The binder covers a patch of the DNA-processing protein DprA from Pseudomonadota where an exposed β-strand edge runs between helices and loops bearing hydrophobic side chains and arginines.

Target sequence: MIDKDELAAWLRLLETPDLGPQEARRLLAAFGSPQAVWEAGPAAWRALAPPEGAGALAAEPQGWAEHVEAAWQWLGAAPRRAIVTLGDAHYPQRLLDIPAPPLLLYTLGRRDLLTAPSLAVVGSRNPTPQG

Starting minibinder, 73 residues: SNYERITLDGDVYYVFNEKDGMQVIFDPEELLFYLYDIEKDIDYQIGSIEEEEELNERAKEIMRQYGFPVVDN

Folding the sequences together gives this model.
């Protein structure tokens, strides 16, 4: 299970402006983890990302702490929620073939909410289509 | 229409495309897009909209991003 500090490191990478998925993936391949990317520092970043993305890595993304908290609370709110990162054994192999695989996926088990004893906690049983 | 509406156990979803055992689906109540793995019965959350008017353009963006053919009708 991902811990909160690891989640924070992943989300910081994802939310860095002007850093595309290919650049982020290159950084991960070079350093092995998002924490290692953040520890590597500006000279290493400039070697592997274009100037705009490398510059953006030096600052925390706006709203980052709030987004970490929201994702963390989301993960704990239901039993079959998971966060799957690039390189995780559970990462769907079919997505590795697309041009820019997402670094991180939020996953849900389809029927977990329907089988929970707290059905009254689920907001809607029958989503209404428009029209 | 760029999607097929389906009902599963009273829940409505919009299916925009399917390729290689994966579907691009949208939950209109939550305004969230999922990539559904049919074999594993798992949803991967892949996007969202804030307003219903964004639906078709956002779906095209998501399908392009995830390697699905985009049908322009």
């Amino acid at each position: 299970m991902i811990d909160k500090d690891e989640l924070a490191a992943w989300l910081r990478l994802l939310e860095t402006p002007d850093l595309g998925p290919q650049e982020a993936r290159r950084l991960l391949a070079a350093f092995g983890s998002p924490q290692a990317v953040w520890e590597a520092g500006p000279a290493a970043w400039r070697a592997l990302a274009p100037p705009e993305g490398a510059g953006a890595l030096a600052a925390e993304p706006q709203g980052w702490a709030e987004h970490v908290e929201a994702a963390w609370q989301w993960l704990g709110a239901a039993p079959r929620r998971a966060i799957v990162t690039l390189g995780d054994a559970h990462y769907p192999q079919r997505l590795l073939d697309i041009p820019a695989p997402p670094l991180l996926l939020y996953t849900l088990g389809r029927r977990d909410l329907l089988t929970a004893p707290s059905l009254a906690v689920v907001g809607s049983r029958n989503p209404t289509p428009q029209g | 229409s760029n999607y097929e509406r389906i009902t599963l156990d009273g829940d409505v979803y919009y299916v925009f495309n399917e390729k290689d055992g994966m579907q691009v689906i949208f939950d209109p109540e939550e305004l969230l897009f999922y990539l559904y793995d049919i074999e594993k019965d798992i949803d991967y959350q892949i996007g969202s909209i804030e307003e219903e008017e964004e639906l078709n353009e956002r779906a095209k963006e998501i399908m392009r991003q995830y390697g699905f053919p985009v049908v322009d009708n």

Binder strand 5 pairs with that edge, with backbone hydrogen bonds from Asp43 and Gln45 to target Leu108 and Tyr106. Nearby side chains meet the target's Arg94, Leu95, Ile98 and Arg110. All structures and binding outcomes here are computed predictions, with no experiment behind them. Each mutant is built on and compared with the reference, the best design so far, initially the starting one.

## Mutant 1: D43I

Besides its backbone pairing, binder Asp43 lies against target Arg110 and forms a salt bridge with it. At a glance, D43I seems neutral for predicted binding, and it is not kept.

Ile43 retains the backbone bond and packs against target Leu108, while the binder shifts and its Tyr36 leaves Arg110. The new hydrophobic contact may offset the lost charge pair.

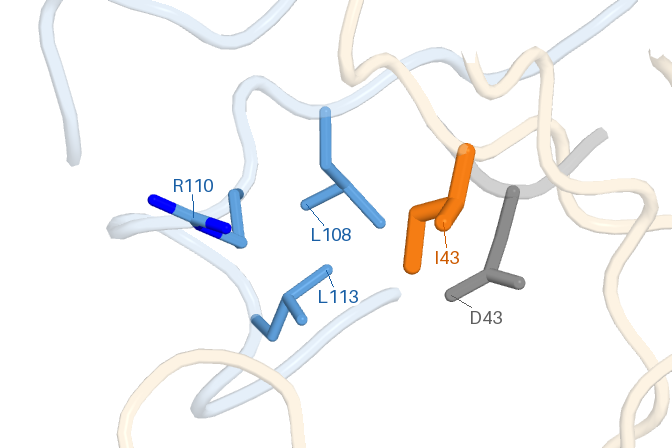
D43I beside target Leu108, Arg110 and Leu113, with the old side chain gray, the new one orange and target residues blue. Here and below, any dashes link polar atoms that lie close in one sampled model; the description keeps to bonds found in a majority of the models.

## Mutant 2: Q65E

Gln65, in the binder's helix, grazes target Ile98 and Pro99. Where Q65E is made, predicted affinity is preserved, and the reference stands.

The binder moves, but Glu65 makes the same faint contacts. These nonpolar neighbours presumably offer a negative charge little to gain.

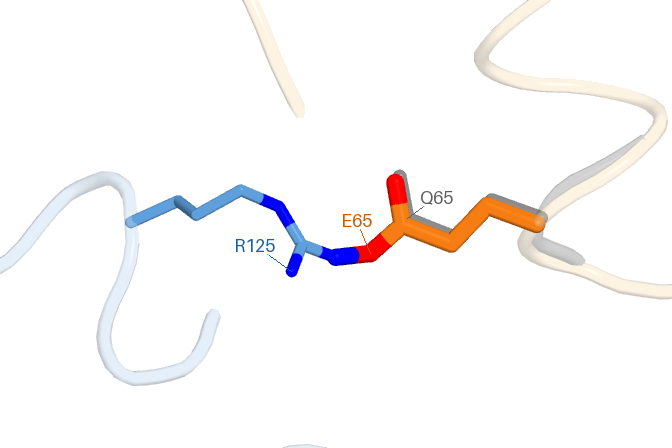
Q65E, shown with target Arg125.

## Mutant 3: E52Q

Binder Glu52, also in the helix, has no consistent target contact. The modelled interaction of the E52Q mutant loses strength against the reference.

The mutant cannot be placed reliably on the target. The substitution removes a charge, but the contacts do not explain the loss.

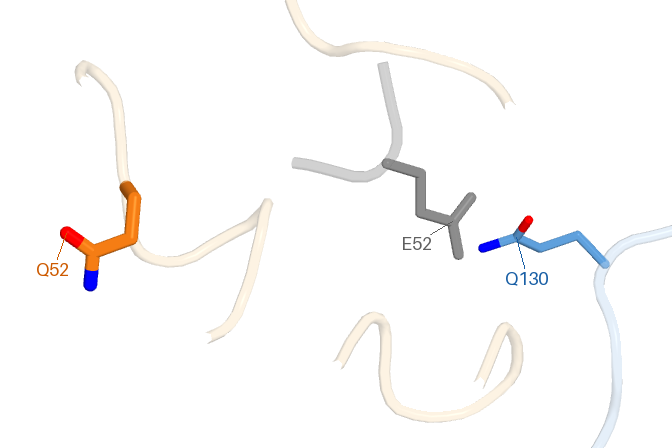
E52Q, shown with target Gln130.

## Mutant 4: E29D

Glu29 sits in a binder loop without a regular partner on the target. If the binder takes on E29D, its engagement is expected to be preserved, so the reference is unchanged.

The binder settles differently, yet the shorter acid finds no partner either, which probably accounts for the tolerance.

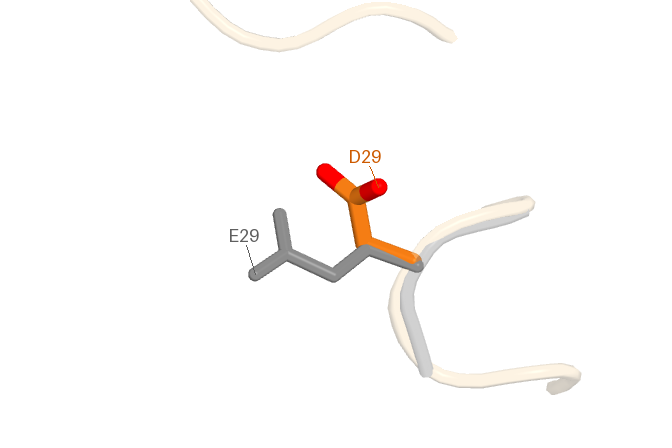
E29D, with no target residue near enough to draw.

## Mutant 5: L8W

Leu8, on binder strand 1, only brushes target Arg110. In summary, L8W is a predicted setback.

No dependable binding mode emerges. The bulky indole may be hard to accommodate, either within the binder or beside the target.

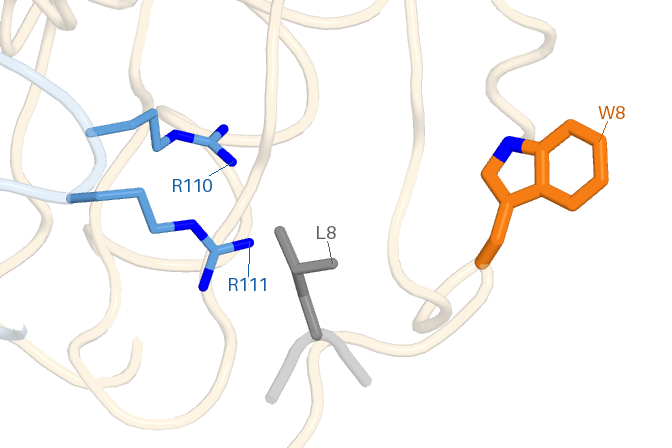
L8W near target Arg110 and Arg111.

## Mutant 6: D9E/Y36E/D43E

Binder loop residue Asp9 has no lasting contact, Tyr36 on strand 4 rests against target Arg110, and Asp43 forms its salt bridge to the same arginine. Together, the substitutions reduce predicted affinity.

The arrangement of the complex becomes uncertain, and no single substitution can be blamed. Adding acid near an arginine is apparently not enough to help.

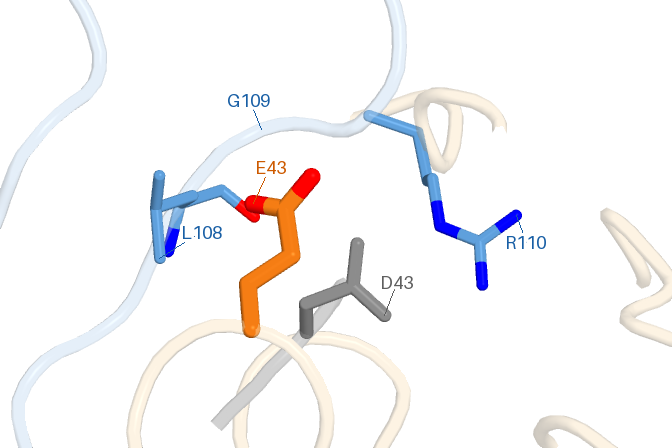
D43E with target Leu108, Gly109 and Arg110.

## Mutant 7: Y44S

Tyr44, on binder strand 5, covers target Pro92, Leu105 and Thr107. On a quick reading, Y44S seems to hurt predicted binding.

The binder no longer has a clear position. Serine is probably too small and polar to cover this largely nonpolar patch.

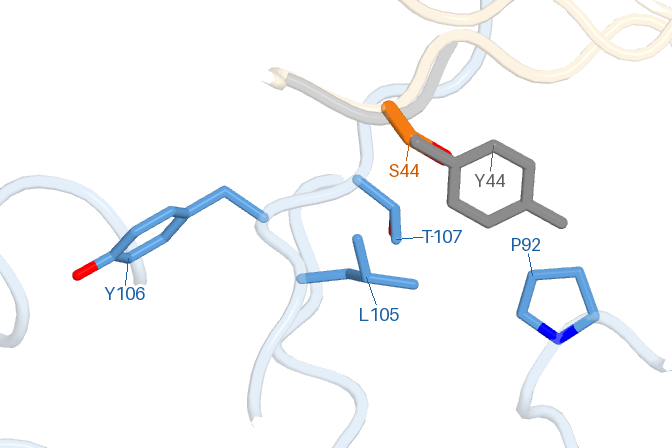
Y44S with target Pro92, Leu105, Tyr106 and Thr107.

## Mutant 8: V12Y/L35M/D43E

Val12 on binder strand 2 has no stable contact, Leu35 on strand 4 meets target Leu95, and Asp43 engages target Leu108 and Arg110. Where V12Y/L35M/D43E is made, computed affinity slips.

The complex is too uncertain to read contacts from. D43E has now appeared in two weaker combinations, which makes it suspect, although neither isolates it.

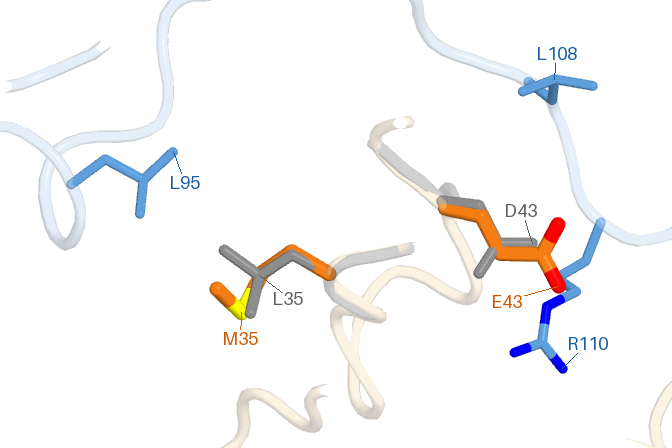
D43E and L35M with target Leu95, Leu108 and Arg110.

## Mutant 9: Y34H

Tyr34, on binder strand 4, leans on target Leu108. The modelled interaction of the Y34H mutant keeps the strength of the reference, without replacing it.

His34 only skims target Leu108 and Leu113, and binder Asp43 loses its salt bridge. In the shifted complex, binder Tyr13 reaches Leu113, while Glu30 and Leu32 contact target Thr115. The gains and losses plausibly cancel.

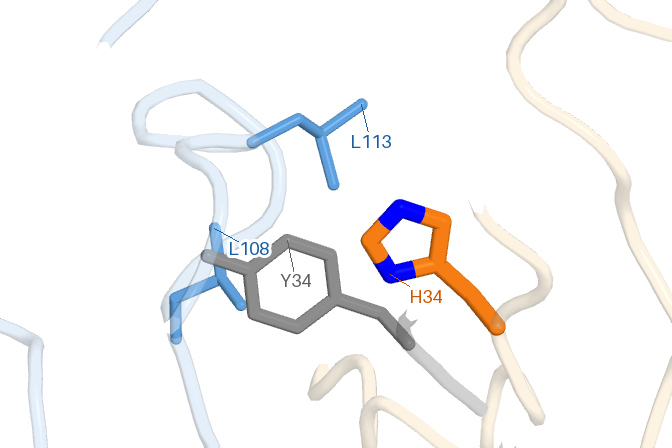
Y34H beside target Leu108 and Leu113.

## Mutant 10: D20Y

Asp20, in a binder loop, hydrogen-bonds through its backbone to target Arg94. If the binder takes on D20Y, its engagement is predicted to be impaired.

No convincing placement is found. Although the bond uses the backbone, aspartate may help shape the loop or supply a favorable charge near the arginine.

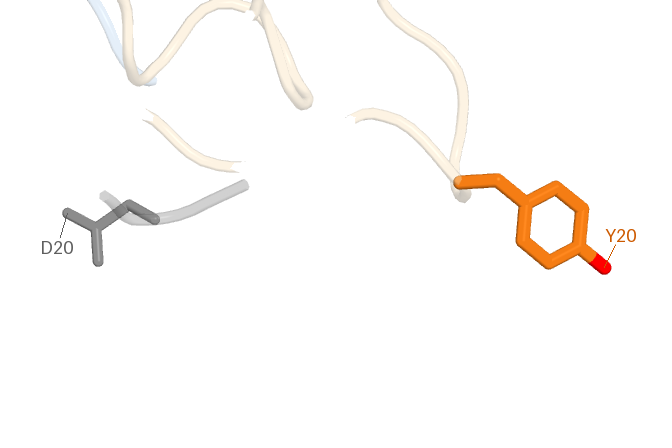
D20Y, with no target residue close enough to show.

## Mutant 11: L35M

Binder Leu35, which contacts target Leu95, now changes alone. The prediction for L35M amounts to a neutral change, and leucine stays.

Met35 still meets Leu95, suggesting that either aliphatic side chain serves. As the binder shifts, its Asp20 gains a salt bridge to target Arg94, its Tyr44 trades target Leu105 for Leu95, and its Tyr66 leaves target Pro102. L35M by itself therefore does not explain mutant 8.

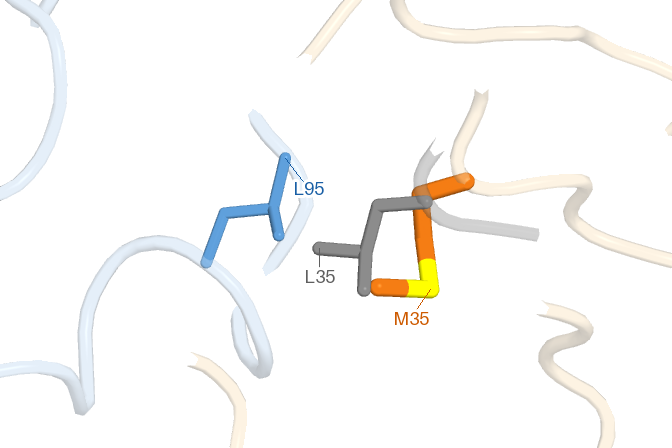
L35M against target Leu95.

## Mutant 12: R5I

Arg5, on binder strand 1, makes no persistent contact with the target. The R5I substitution reduces predicted affinity.

The binding mode is left unresolved, and no lost contact accounts for this. An effect within the binder itself is possible.

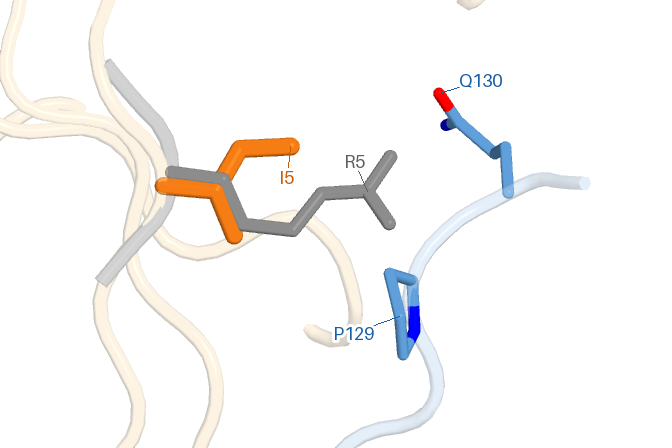
R5I, shown with target Pro129 and Gln130.

## Mutant 13: E52D

Binder Glu52, without a firm target contact, is shortened with its charge intact. In brief, E52D seems to hurt computed binding.

The mutant has no reliable placement. Since glutamine and aspartate both fare worse, charge alone seems insufficient to explain the preference for glutamate, whose cause remains unclear.

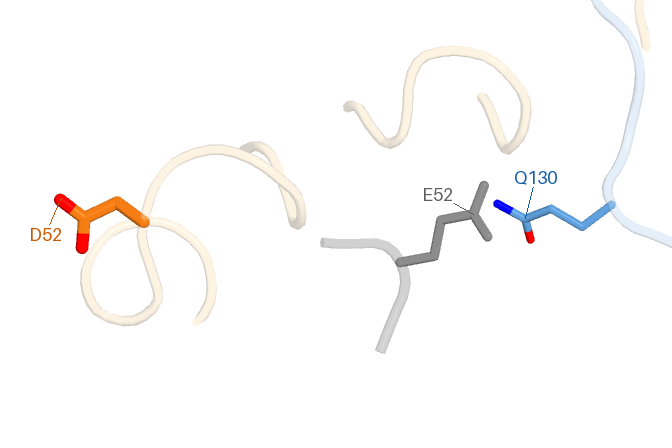
E52D, shown with target Gln130.

## Mutant 14: Q45Y

Gln45, on binder strand 5, pairs with target Tyr106 through the backbone. Where Q45Y is made, predicted affinity climbs sharply, and this mutant becomes the reference.

Tyr45 keeps the pairing, packs against target Tyr106, Leu119 and Pro127, and hydrogen-bonds to the backbone of Ser124. The binder also repositions to engage target Arg125: Ser48 pairs with it backbone to backbone, Glu54 forms a salt bridge, and Arg58 bonds to its backbone. Tyrosine likely suits this site because its ring covers nonpolar surface while its hydroxyl anchors the adjoining target loop.

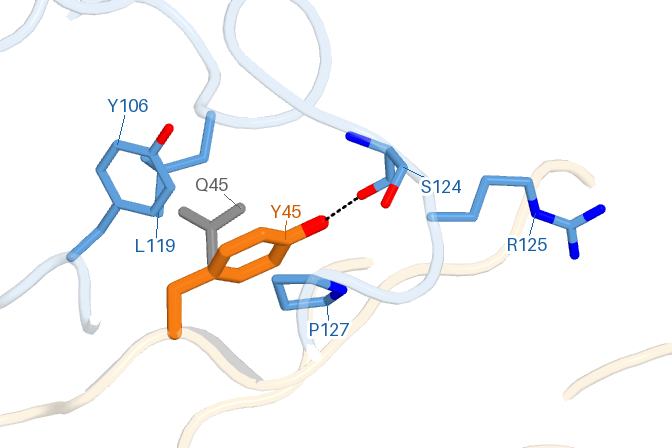
Q45Y among target Tyr106, Leu119, Ser124, Arg125 and Pro127.

## Mutant 15: Y44E

Binder Tyr44 still lies over target Pro92, Leu105 and Thr107. The modelled interaction of the Y44E mutant loses a great deal of strength against the reference.

Even with Tyr45 present, the binder finds no trustworthy position. As with serine, hydrophobic cover is probably lost, and burying a charge would add a further cost.

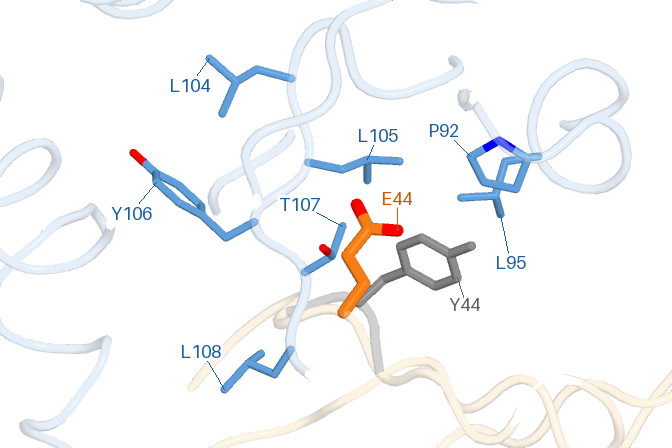
Y44E with target residues including Pro92, Leu95, Leu105 and Thr107.

## Mutant 16: G67Q

Gly67, in the loop after the binder's helix, has no sustained target contact. If the binder takes on G67Q, its engagement is expected to be enhanced, and the substitution joins Q45Y in the reference.

Gln67 lies against target Ile98 and Pro99. At target Arg94, binder Asp20 exchanges its backbone bond for a salt bridge, and binder Tyr66 adds a backbone hydrogen bond. The gain may come from covering surface that glycine cannot reach, together with this rearrangement.

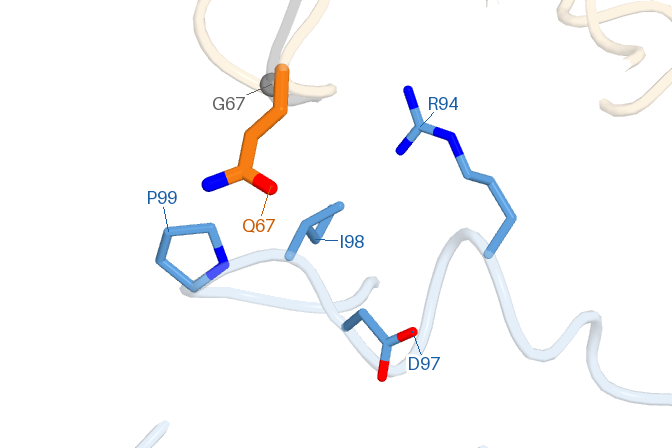
G67Q with target Arg94, Asp97, Ile98 and Pro99.

## Mutant 17: L32N/Y45Q/S48G

Leu32 on binder strand 4 touches target Leu119, Tyr45 sits among target Tyr106, Leu119 and Pro127, and Ser48 pairs with target Arg125. Overall, L32N/Y45Q/S48G is a large predicted setback.

In the shifted complex, Gln45 keeps the strand pairing and bonds to the backbone of target Ala116, but the ring's packing is gone. Asn32 and Gly48 merely graze target Thr115 and Pro127, respectively, and other binder contacts with Arg110, Leu119 and Arg125 disappear. Given mutant 14, losing Tyr45 probably contributes, though the three effects are not separated here.

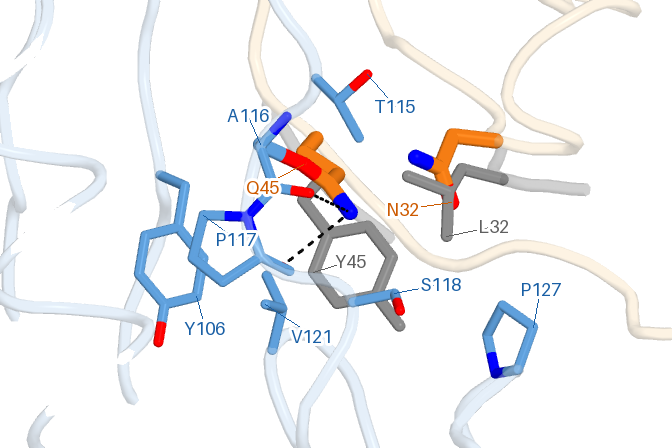
Y45Q and L32N with target residues including Tyr106, Thr115, Ala116 and Pro127.

## Mutant 18: D41E/D43L/Y44I

All three positions lie on binder strand 5. Asp41 lightly touches target Arg80 and Leu108 through Arg110, Asp43 holds the salt bridge to Arg110, and Tyr44 covers target Pro92, Leu105 and Thr107. The combined substitutions enhance predicted affinity, and all enter the reference.

Glu41 takes over Arg110 with a salt bridge, packing and a backbone pairing. Leu43 keeps its backbone bond and meets target Leu108 and Leu113, while Ile44 covers target Leu95, Leu105 and Thr107. Binder Asp9 also engages Arg110 and the Arg111 backbone, although binder Tyr13 and Tyr34 lose their packing with Leu113, and Tyr36 its packing with Arg110.

Moving the charge pair along the strand may let position 43 turn hydrophobic without leaving the arginine unpaired. That would fit the neutral D43I result, but the credit belongs to the set.

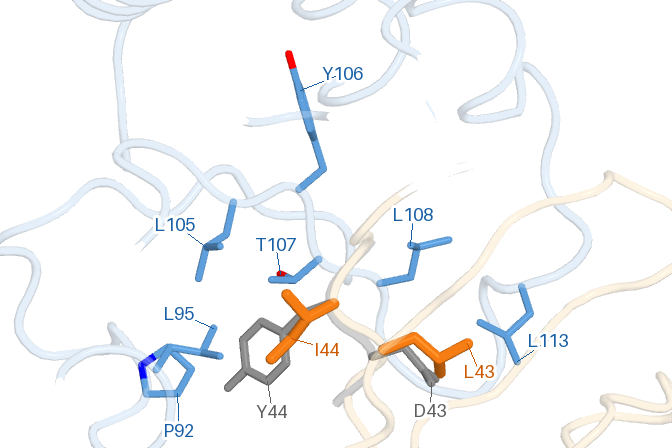
Y44I and D43L with target residues including Leu95, Leu105, Thr107, Leu108 and Leu113.

## Mutant 19: D9M

Binder Asp9 now rests against target Arg110 and Leu113, forming a salt bridge with the former and a hydrogen bond to the Arg111 backbone. On a quick look, D9M seems to hurt predicted binding, so aspartate stays.

Met9 contacts target Arg110, Leu113 and Leu114 but makes neither polar interaction. Binder Leu8 and Tyr36 lose contacts with Arg110, and Ile44 leaves target Leu95, though Tyr45 gains target Thr128 and Pro129. The added packing apparently cannot repay these losses.

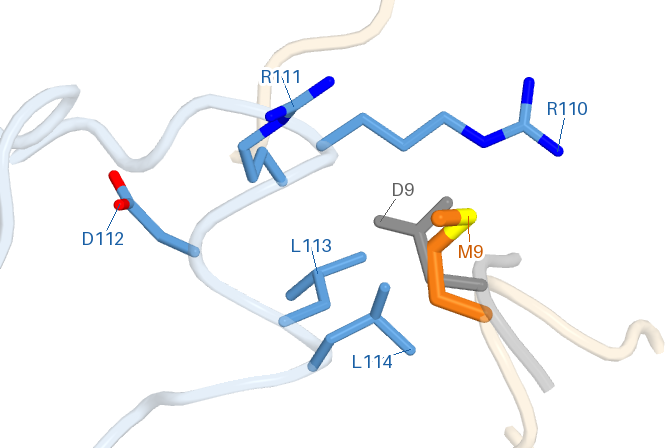
D9M beside the target segment from Arg110 to Leu114.

## What the target favors

The best design overall carries D41E/D43L/Y44I/Q45Y/G67Q. It is predicted to bind far better than the starting design, with a confidently modelled interface.

Final sequence: SNYERITLDGDVYYVFNEKDGMQVIFDPEELLFYLYDIEKEILIYIGSIEEEEELNERAKEIMRQYQFPVVDN

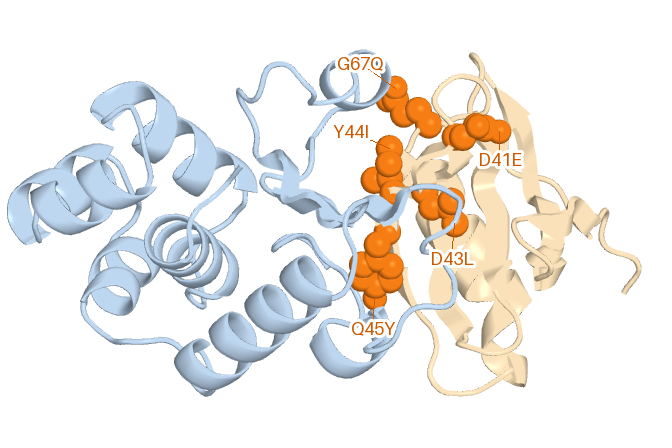
The final complex, with the target pale blue, the binder pale orange and side chains that differ from the start as orange spheres.

The predictions favor a binder strand that pairs along the target's backbone, with positions 41, 43, 45 and 48 bonding to target Arg110, Leu108, Tyr106 and Arg125. Tyrosine at 45 gives the clearest single gain, reaching target Leu119 and the loop from Ser124 to Pro127. Hydrophobic side chains suit binder positions 35 and 44, and also 43, especially when other residues pair with Arg110.

Around this core, the models favor acids placed to meet the target's arginines: binder Asp9 and Glu41 for Arg110, Asp20 for Arg94, and Glu54 for Arg125. Glutamine at binder position 67 extends the cover to target Ile98 and Pro99.

In the binder, the predictions argue against serine or glutamate at 44, a return to glutamine at 45, tryptophan at 8, methionine at 9 and tyrosine at 20. They also favor keeping Arg5 and Glu52, a reminder that a residue without a steady target contact is not necessarily free to change.